Shaping a nanobody against a phage protein

The target is a phage protein from unclassified Candidatus Gracilibacteria, possibly a single domain of it: MKEAELYTNYLSKLEEALVQENMDNIDYIVETLYTSGLSENDMDKIDDILHEATLFLEFGEEEYKETALDLITDFKN

The starting nanobody, numbered sequentially along the chain, is: QVQLQESGGGLVQAGGSLKLSCTASGLTFRYYRMGWFRQIARKKREFVASIGGFTGSTNYLDSVKGRFIISRDDAKNTLYLQMNSLKPEDTAVYYCAARIGFRSITSEEYYAYWGQGTQVTVSS

In silico complex, binder last:
């Protein structure tokens, strides 16, 4: 229960970091979510978001940023 | 260009040990989950072990669990597989592979980059 609130907060911070292209903050948030101790089921729900954000970190291509932002929006409804 | 290069294969007697290495270039190593797969002859490649980039979490094929140890050295961009108590059925070409993400850790379709493979032959 608290875990769902926690990663909703971190996903909102990730969205903000992606819009700003703050690579250090994106890296920090991605690592934080991966190491947060979430269940496999909860990680599976956000895996696509973290995947695209990591591709943006690696390659810097706008397509990855935009896809990650779209996925965050879809997750929030 | 991303390159994965395996080394350390060879011929070993049953019960023996080998340590495989895989050096990576052209990628940010800590972002990638790294894995070992193996292929016997013309059969489907099978998952052997993986280790997470951020998490360091490991997963093993049941038949190698307790005998094989996957590890990574991010400072050297190098993946390792320590193979102990080798059996003839471990004979295969071993491939290093890299991916991003968490989903379906054992599925080769999610691994974007592959080495050329190194032969391990275990004699009886």
């Amino acid at each position: 229960m608290k875990e769902a609130e926690l990663y909703t907060n971190y996903l909102s911070k990730l969205e903000e970091a992606l819009v700003q292209e703050n690579m250090d903050n994106i890296d920090y948030i991605v690592e934080t979510l991966y190491t947060s101790g979430l269940s496999e089921n909860d990680m599976d729900k956000i895996d696509d978001i973290l995947h695209e954000a990591t591709l943006f970190l690696e390659f810097g291509e706008e397509e990855y940023k935009e896809t990650a932002l779209d996925l965050i929006t879809d997750f929030k409804n | 260009q991303v390159q994965l290069q395996e080394s350390g294969g060879g011929l070993v007697q049953a019960g023996g040990s080998l340590k495989l290495s895989c050096t990576a270039s052209g990628l940010t190593f800590r972002y990638y989950r790294m894995g070992w797969f193996r292929q016997i002859a013309r059969k489907k490649r099978e998952f052997v072990a993986s280790i997470g980039g951020f998490t360091g979490s490991t997963n093993y094929l049941d038949s190698v669990k307790g005998r094989f140890i996957i590890s990574r050295d991010d400072a050297k961009n190098t993946l390792y597989l320590q193979m102990n108590s080798l059996k003839p059925e471990d004979t295969a070409v071993y491939y290093c592979a890299a991916r991003i993400g968490f989903r379906s850790i054992t599925s080769e379709e999610y691994y974007a980059y592959w080495g050329q493979g190194t032969q391990v032959t275990v004699s009886s």

Every structure and every judgment about binding here comes from computation, not from experiment.

What happens when the starting nanobody receives F54Y/S104G, in CDR2 and CDR3? The mutant scores above it and becomes the template, the best design so far, on which further substitutions are made. Y54 keeps the phenylalanine's contacts with target V30, E31 and Y34 and adds a hydrogen bond to target D27, while binder Y31 loses its own bond to D27. Position 104 has no steady target contact before or after. The new hydroxyl may help, but neither substitution is tested alone.

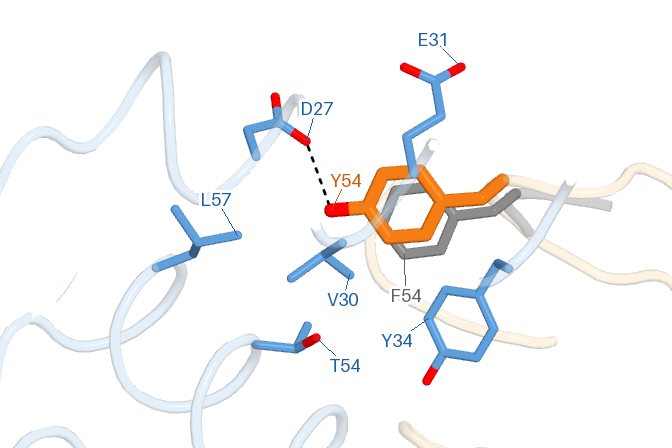
F54Y is shown near target D27, V30, E31 and Y34, with the old side chain gray, the new one orange and target residues blue. In every panel, a dashed line is a polar contact in that particular model; a bond that most other predictions lack is treated as absent in the text.

How does the template respond to Y54E/I100L, in CDR2 and CDR3? This mutant scores far below it and has no reliably predicted pose. In the template, Y54 lies against target V30, E31 and Y34, and I100 against target H51 and T54. A glutamate near the target's acidic D27 and E31 would plausibly be repelled, although the differently branched leucine could also contribute.

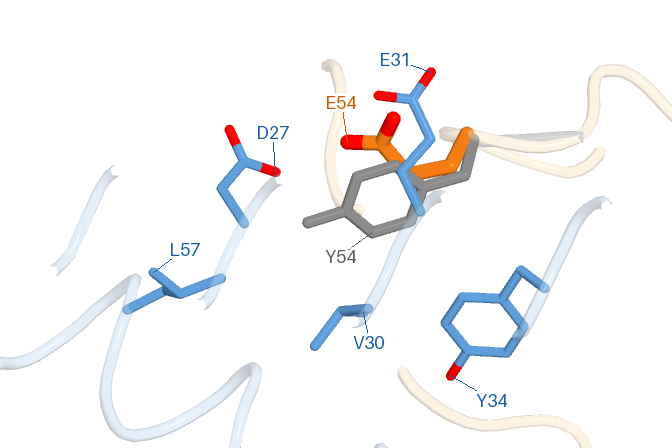
Y54E is laid onto the template's pose near target D27, V30, E31 and Y34.

What does Y32T/R103S do, with smaller polar residues in CDR1 and CDR3? It is computed to be strongly unfavorable, and the nanobody can no longer be placed with confidence. The template's Y32 touches and hydrogen-bonds to target E58, while its R103 forms salt bridges with target D44 and D48. The short replacements probably cannot reach these partners, but their separate effects are unknown.

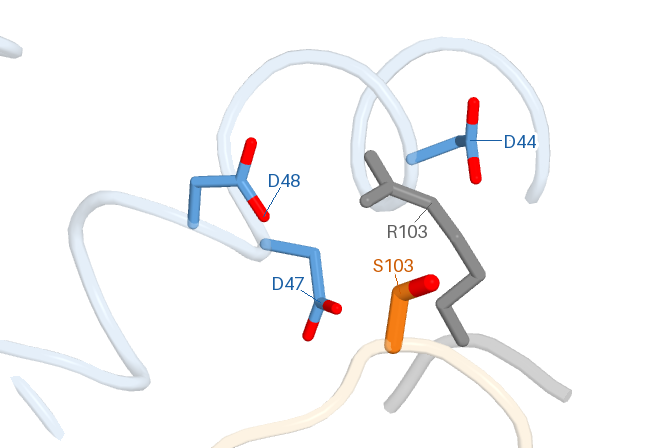
R103S is laid onto the template's pose beside target D44, D47 and D48.

What is the effect of Y110A, late in CDR3? The mutant scores below the template. Neither residue touches the target steadily, yet contacts shift elsewhere. Binder F102 loses its contact with target E40 and its backbone hydrogen bond to D47, and binder R103 loses its bond to the backbone of target D44. Binder Y31 and I100 gain contacts, with no net benefit. Y110 may support the shape of CDR3 from outside the interface.

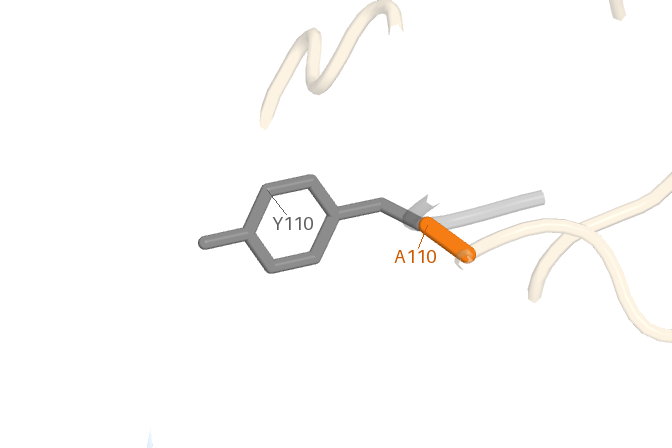
Y110A is shown, with no target residue close enough to be drawn.

How does R30S/Y32F/F102A fare, spanning CDR1 and CDR3? It scores far below the template, with no dependable pose. The substitutions remove the charge that pairs binder R30 with target D27 and E31, the Y32 hydroxyl available to target E58, and the F102 ring that rests against target E40 and M43. Any of these losses could matter.

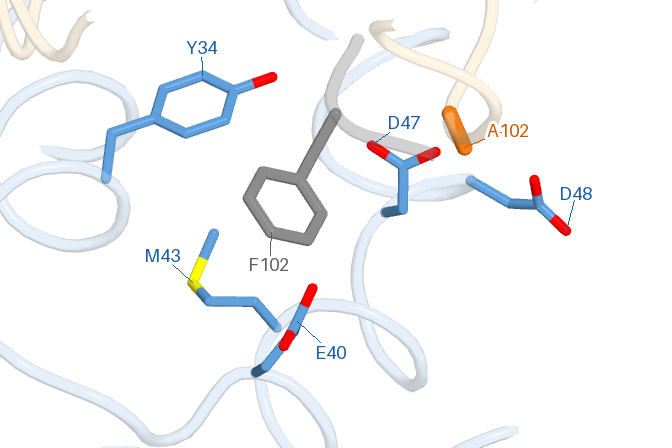
F102A is laid onto the template's pose near target E40, M43 and D47.

What follows from R103L alone in CDR3? The substitution is computed to be unfavorable. Leucine still touches target D47, but the arginine's salt bridges to D44 and D48 disappear, along with its hydrogen bonds in this region. Neighboring binder F102 shifts from target E40 toward Y34. This acidic stretch appears to prefer a long, positively charged side chain to a purely hydrophobic one.

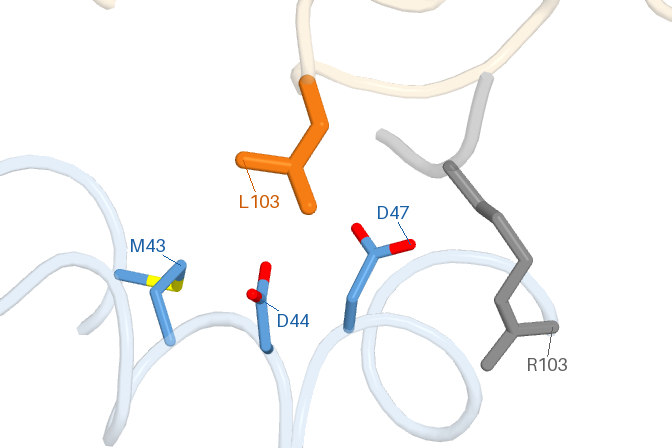
R103L is shown near target M43, D44 and D47, with the old binder laid onto the new pose.

What about T28Y in CDR1? The mutant falls far below the template in score, and its placement on the target is uncertain. Binder T28 hydrogen-bonds to target E58 through both backbone and side chain. Tyrosine also has a hydroxyl, but carries it at the end of a bulky ring, which probably cannot reproduce that close arrangement.

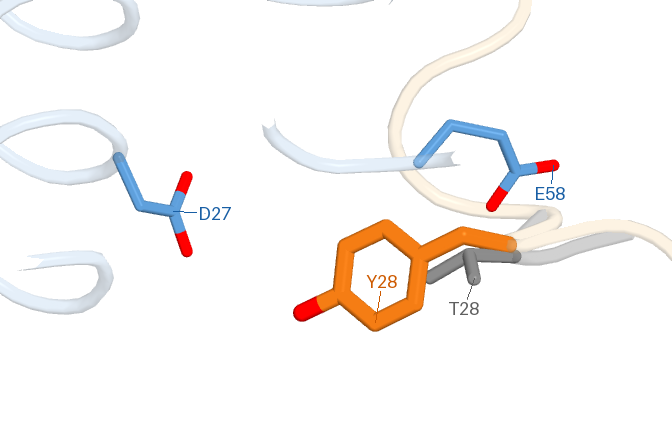
T28Y is laid onto the template's pose near target D27 and E58.

Where does R33E/R99M/G101Y, in CDR1 and CDR3, leave the design? It scores far above the template and takes its place. G101 only grazes target Y34, D47 and H51, whereas Y101 settles against Y34. Positions 33 and 99 have no steady target contact in either design. Binder Y31 regains its hydrogen bond to target D27, binder Y54 switches its bond from D27 to target T54, and binder F102 leaves target E40 and M43. The added aromatic contact is a plausible benefit, but this mutant cannot apportion the credit.

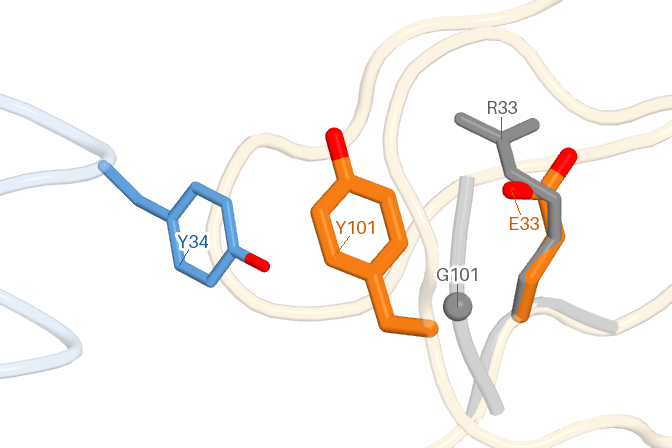
G101Y and R33E are shown with target Y34, the old binder laid onto the new pose.

How does the new template take L27I/F102M/R103K, which keeps the broad chemical class of each residue? The combination is computed to be strongly unfavorable. Binder position 27 only brushes target E58 either way. M102 retains the phenylalanine's contact with target H51 but not D47. K103 keeps target M43 and the salt bridge to D44, but pairs with E40 in place of D47. Although binder Y101 gains a backbone hydrogen bond to H51, the results suggest that shape matters here as well as charge and hydrophobicity.

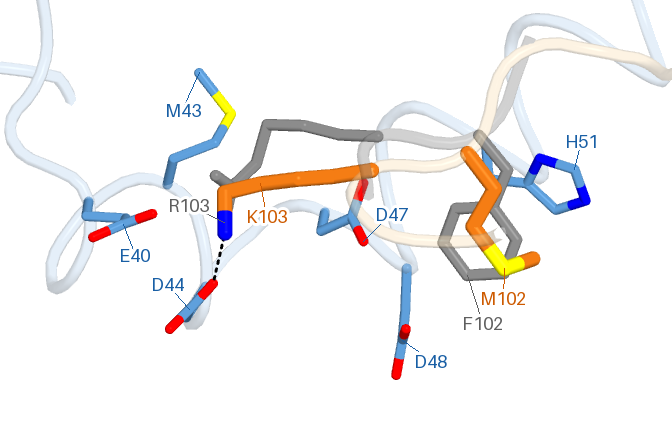
R103K and F102M are shown among target E40, M43, D44, D47 and H51.

What does Y31N do in CDR1? This mutant scores far below the template. The tyrosine hydrogen-bonds to target D27 and lies across D27, T54, L57 and E58. Asparagine keeps the contact with T54 and hydrogen-bonds to E58, but loses D27 and L57, and binder Y54 also loses its bond to target T54. A small amide apparently cannot replace a ring that spans this much helical surface.

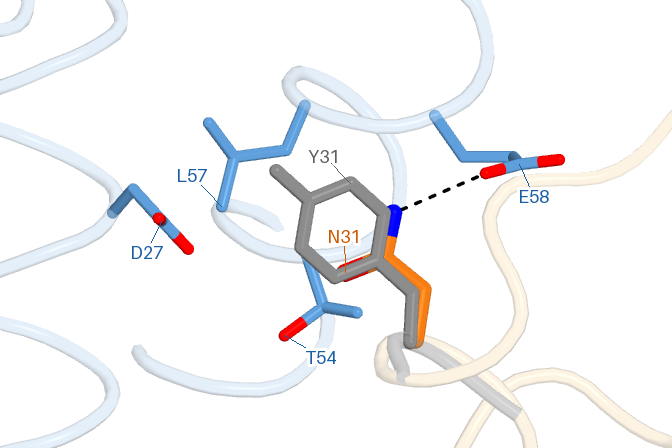
Y31N is shown with target D27, T54, L57 and E58.

What comes of Y32G/Y101D, exchanging tyrosines in CDR1 and CDR3? The pair is computed to be very unfavorable, and no trustworthy pose emerges. Glycine has no side chain to offer target E58. Aspartate replaces the ring against target Y34 with a negative charge, probably a poor match for this acidic surface. Either substitution, or both, could be responsible.

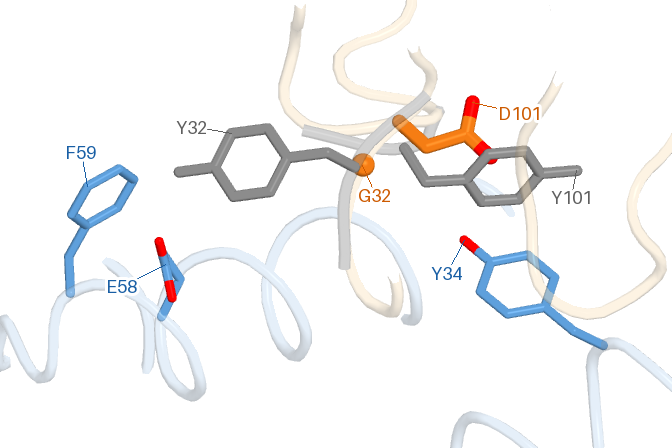
Y101D and Y32G are laid onto the template's pose near target Y34, E58 and F59.

How does I100H in CDR3 compare? It scores far below the template. Isoleucine nestles against target T54, L55, E58 and F59. Histidine keeps T54 and L55 and hydrogen-bonds to E58, but gives up the close packing with E58 and F59. Binder Y31 also loses its hold on target D27, which bonds to binder Y54 instead. The partly hydrophobic site seems to suit an aliphatic side chain better than a polar ring.

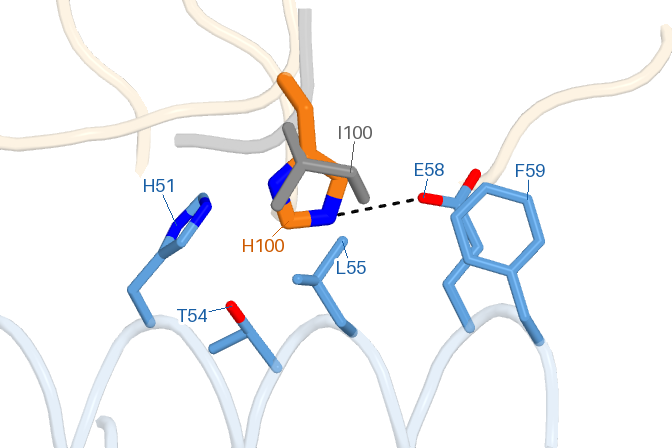
I100H is shown with target H51, T54, L55, E58 and F59.

What is the outcome of G53P in CDR2? The substitution is computed to be favorable, and the mutant becomes the template. Neither residue makes steady contact with the target. Nearby, binder T55 gains a contact with target T35, while binder Y54 lets go of target V30 and T54. These shifts do not clearly explain the gain. Proline restricts the backbone and may hold the loop in a useful shape.

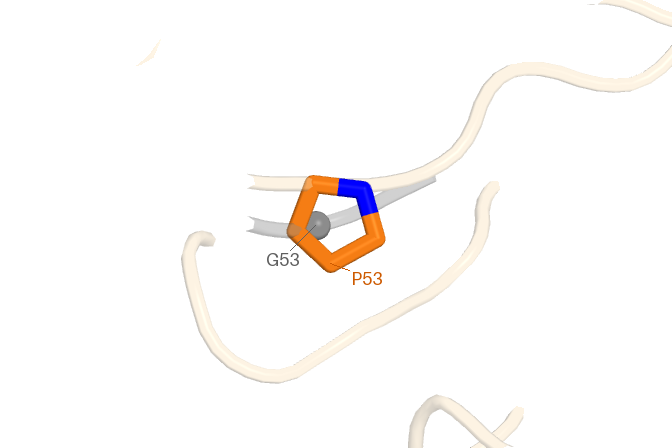
G53P is shown, with no target residue near enough to appear.

What happens with Y32N/Y101S, in CDR1 and CDR3? The mutant scores far below the template and lacks a reliable pose. Both replacements can form hydrogen bonds, but neither has the reach or flat surface that the tyrosines bring to target E58 and Y34. Polarity alone seems insufficient at one or both positions.

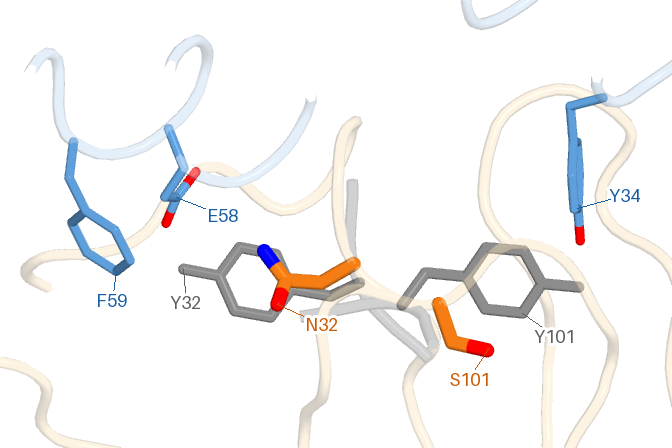
Y101S and Y32N are shown with target Y34, E58 and F59.

What does Y101G do, restoring the original CDR3 glycine? The reversion is computed to be unfavorable. Position 101 loses target Y34 and only skims H51. Binder F102 moves from target D47 and H51 to Y34, while binder R103 leaves target M43 and gains H51 and a salt bridge to D48. This isolates a contribution from Y101, which may both cover Y34 and keep its neighbors in position.

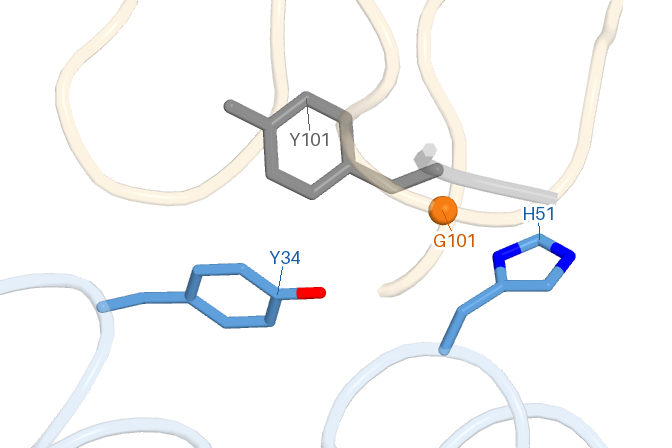
Y101G is shown with target Y34 and H51.

How does Y32P/I100L/Y113T fare, across CDR1 and CDR3? Its score lies far below the template's, and the prediction settles on no convincing pose. Proline removes the tyrosine's interactions with target E58 and constrains the backbone. Leucine reshapes the side chain facing target L55 and F59, while threonine replaces a ring that has only marginal contact with F59. Their effects cannot be separated.

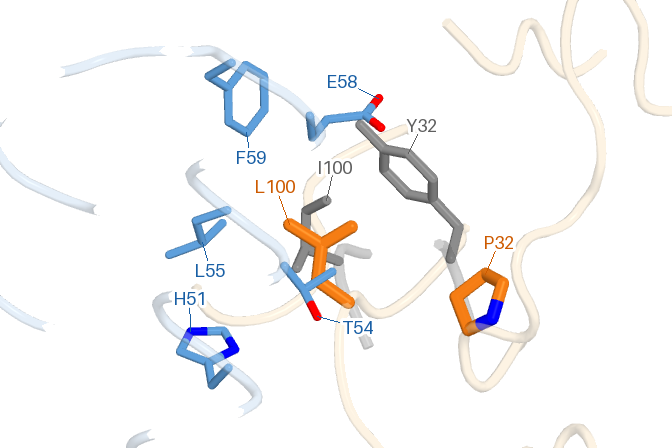
I100L and Y32P are laid onto the template's pose near target T54, L55, E58 and F59.

What results from Y31R/Y54F/Y101G, with a substitution in each CDR? This combination is computed to be strongly unfavorable. R31 forms salt bridges with target D27 and E58 and still touches T54 and L57. F54 keeps the tyrosine's contacts with target E31 and Y34. G101 loses Y34, and binder F102 again leaves target D47 and H51. The drop exceeds that of Y101G alone, so one or both of the other substitutions probably add to it, despite the new salt bridges.

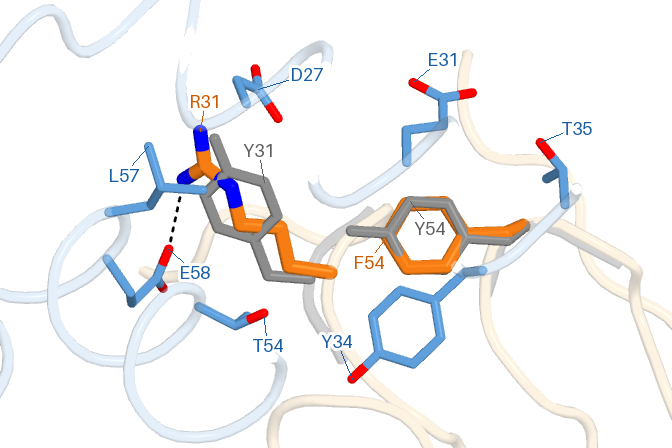
Y31R and Y54F are shown with target D27, E31, Y34, T54, L57 and E58.

What does Y54L do in CDR2? The mutant scores below the template. Leucine keeps the contacts with target E31 and Y34 and takes up T35, which binder T55 loses, while binder F102 gains target D48. The contacts do not readily explain the decline, though a flat ring may fit this surface better.

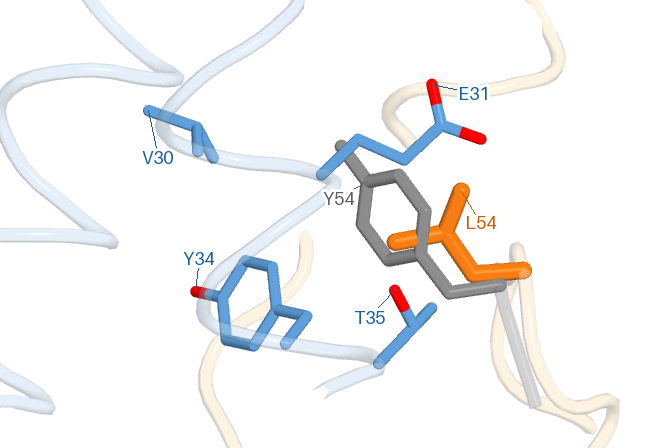
Y54L is shown with target V30, E31, Y34 and T35.

The best design overall carries R33E/G53P/F54Y/R99M/G101Y/S104G. It scores far above the starting nanobody and has a confidently predicted interface.

Its sequence is: QVQLQESGGGLVQAGGSLKLSCTASGLTFRYYEMGWFRQIARKKREFVASIGPYTGSTNYLDSVKGRFIISRDDAKNTLYLQMNSLKPEDTAVYYCAAMIYFRGITSEEYYAYWGQGTQVTVSS

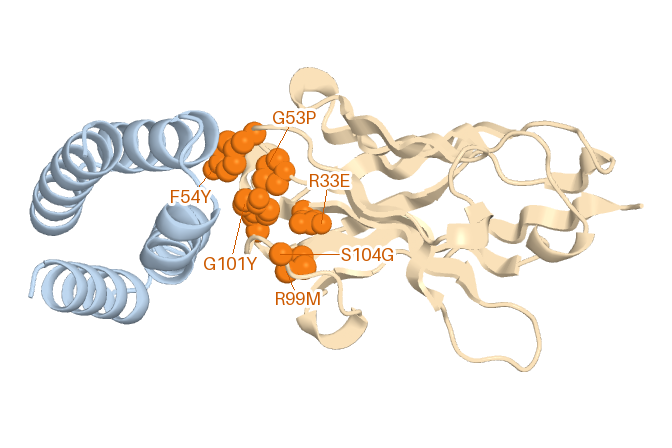
The final complex shows the target in pale blue, the binder in pale orange and the side chains that differ from the start as orange spheres.

The predictions favor a binder that covers this acidic, helical surface with aromatic rings and well-placed positive charges. In CDR1, they favor a small T28 bonded to target E58 and a Y31 spanning target D27, T54, L57 and E58. Binder R30 pairs with target D27 and E31, and binder Y32 bonds to E58. Both look worth keeping, though neither is varied alone. In CDR2, the preference is for P53, followed by Y54 against target E31 and Y34.

In CDR3, the predictions favor hydrophobic I100 against target L55 and F59, aromatic Y101 against target Y34, and positively charged R103 reaching target D44 and D47. Binder F102 covers target D47 and H51, though its role is never isolated. The models disfavor bulk at binder position 28, a polar ring at 100, loss of charge at 103, and smaller replacements for the tyrosines at 31, 54, 101 and even the noncontacting 110. Acidic residues facing the target also look risky, and a new hydrogen bond or salt bridge is not expected to make up reliably for lost fit.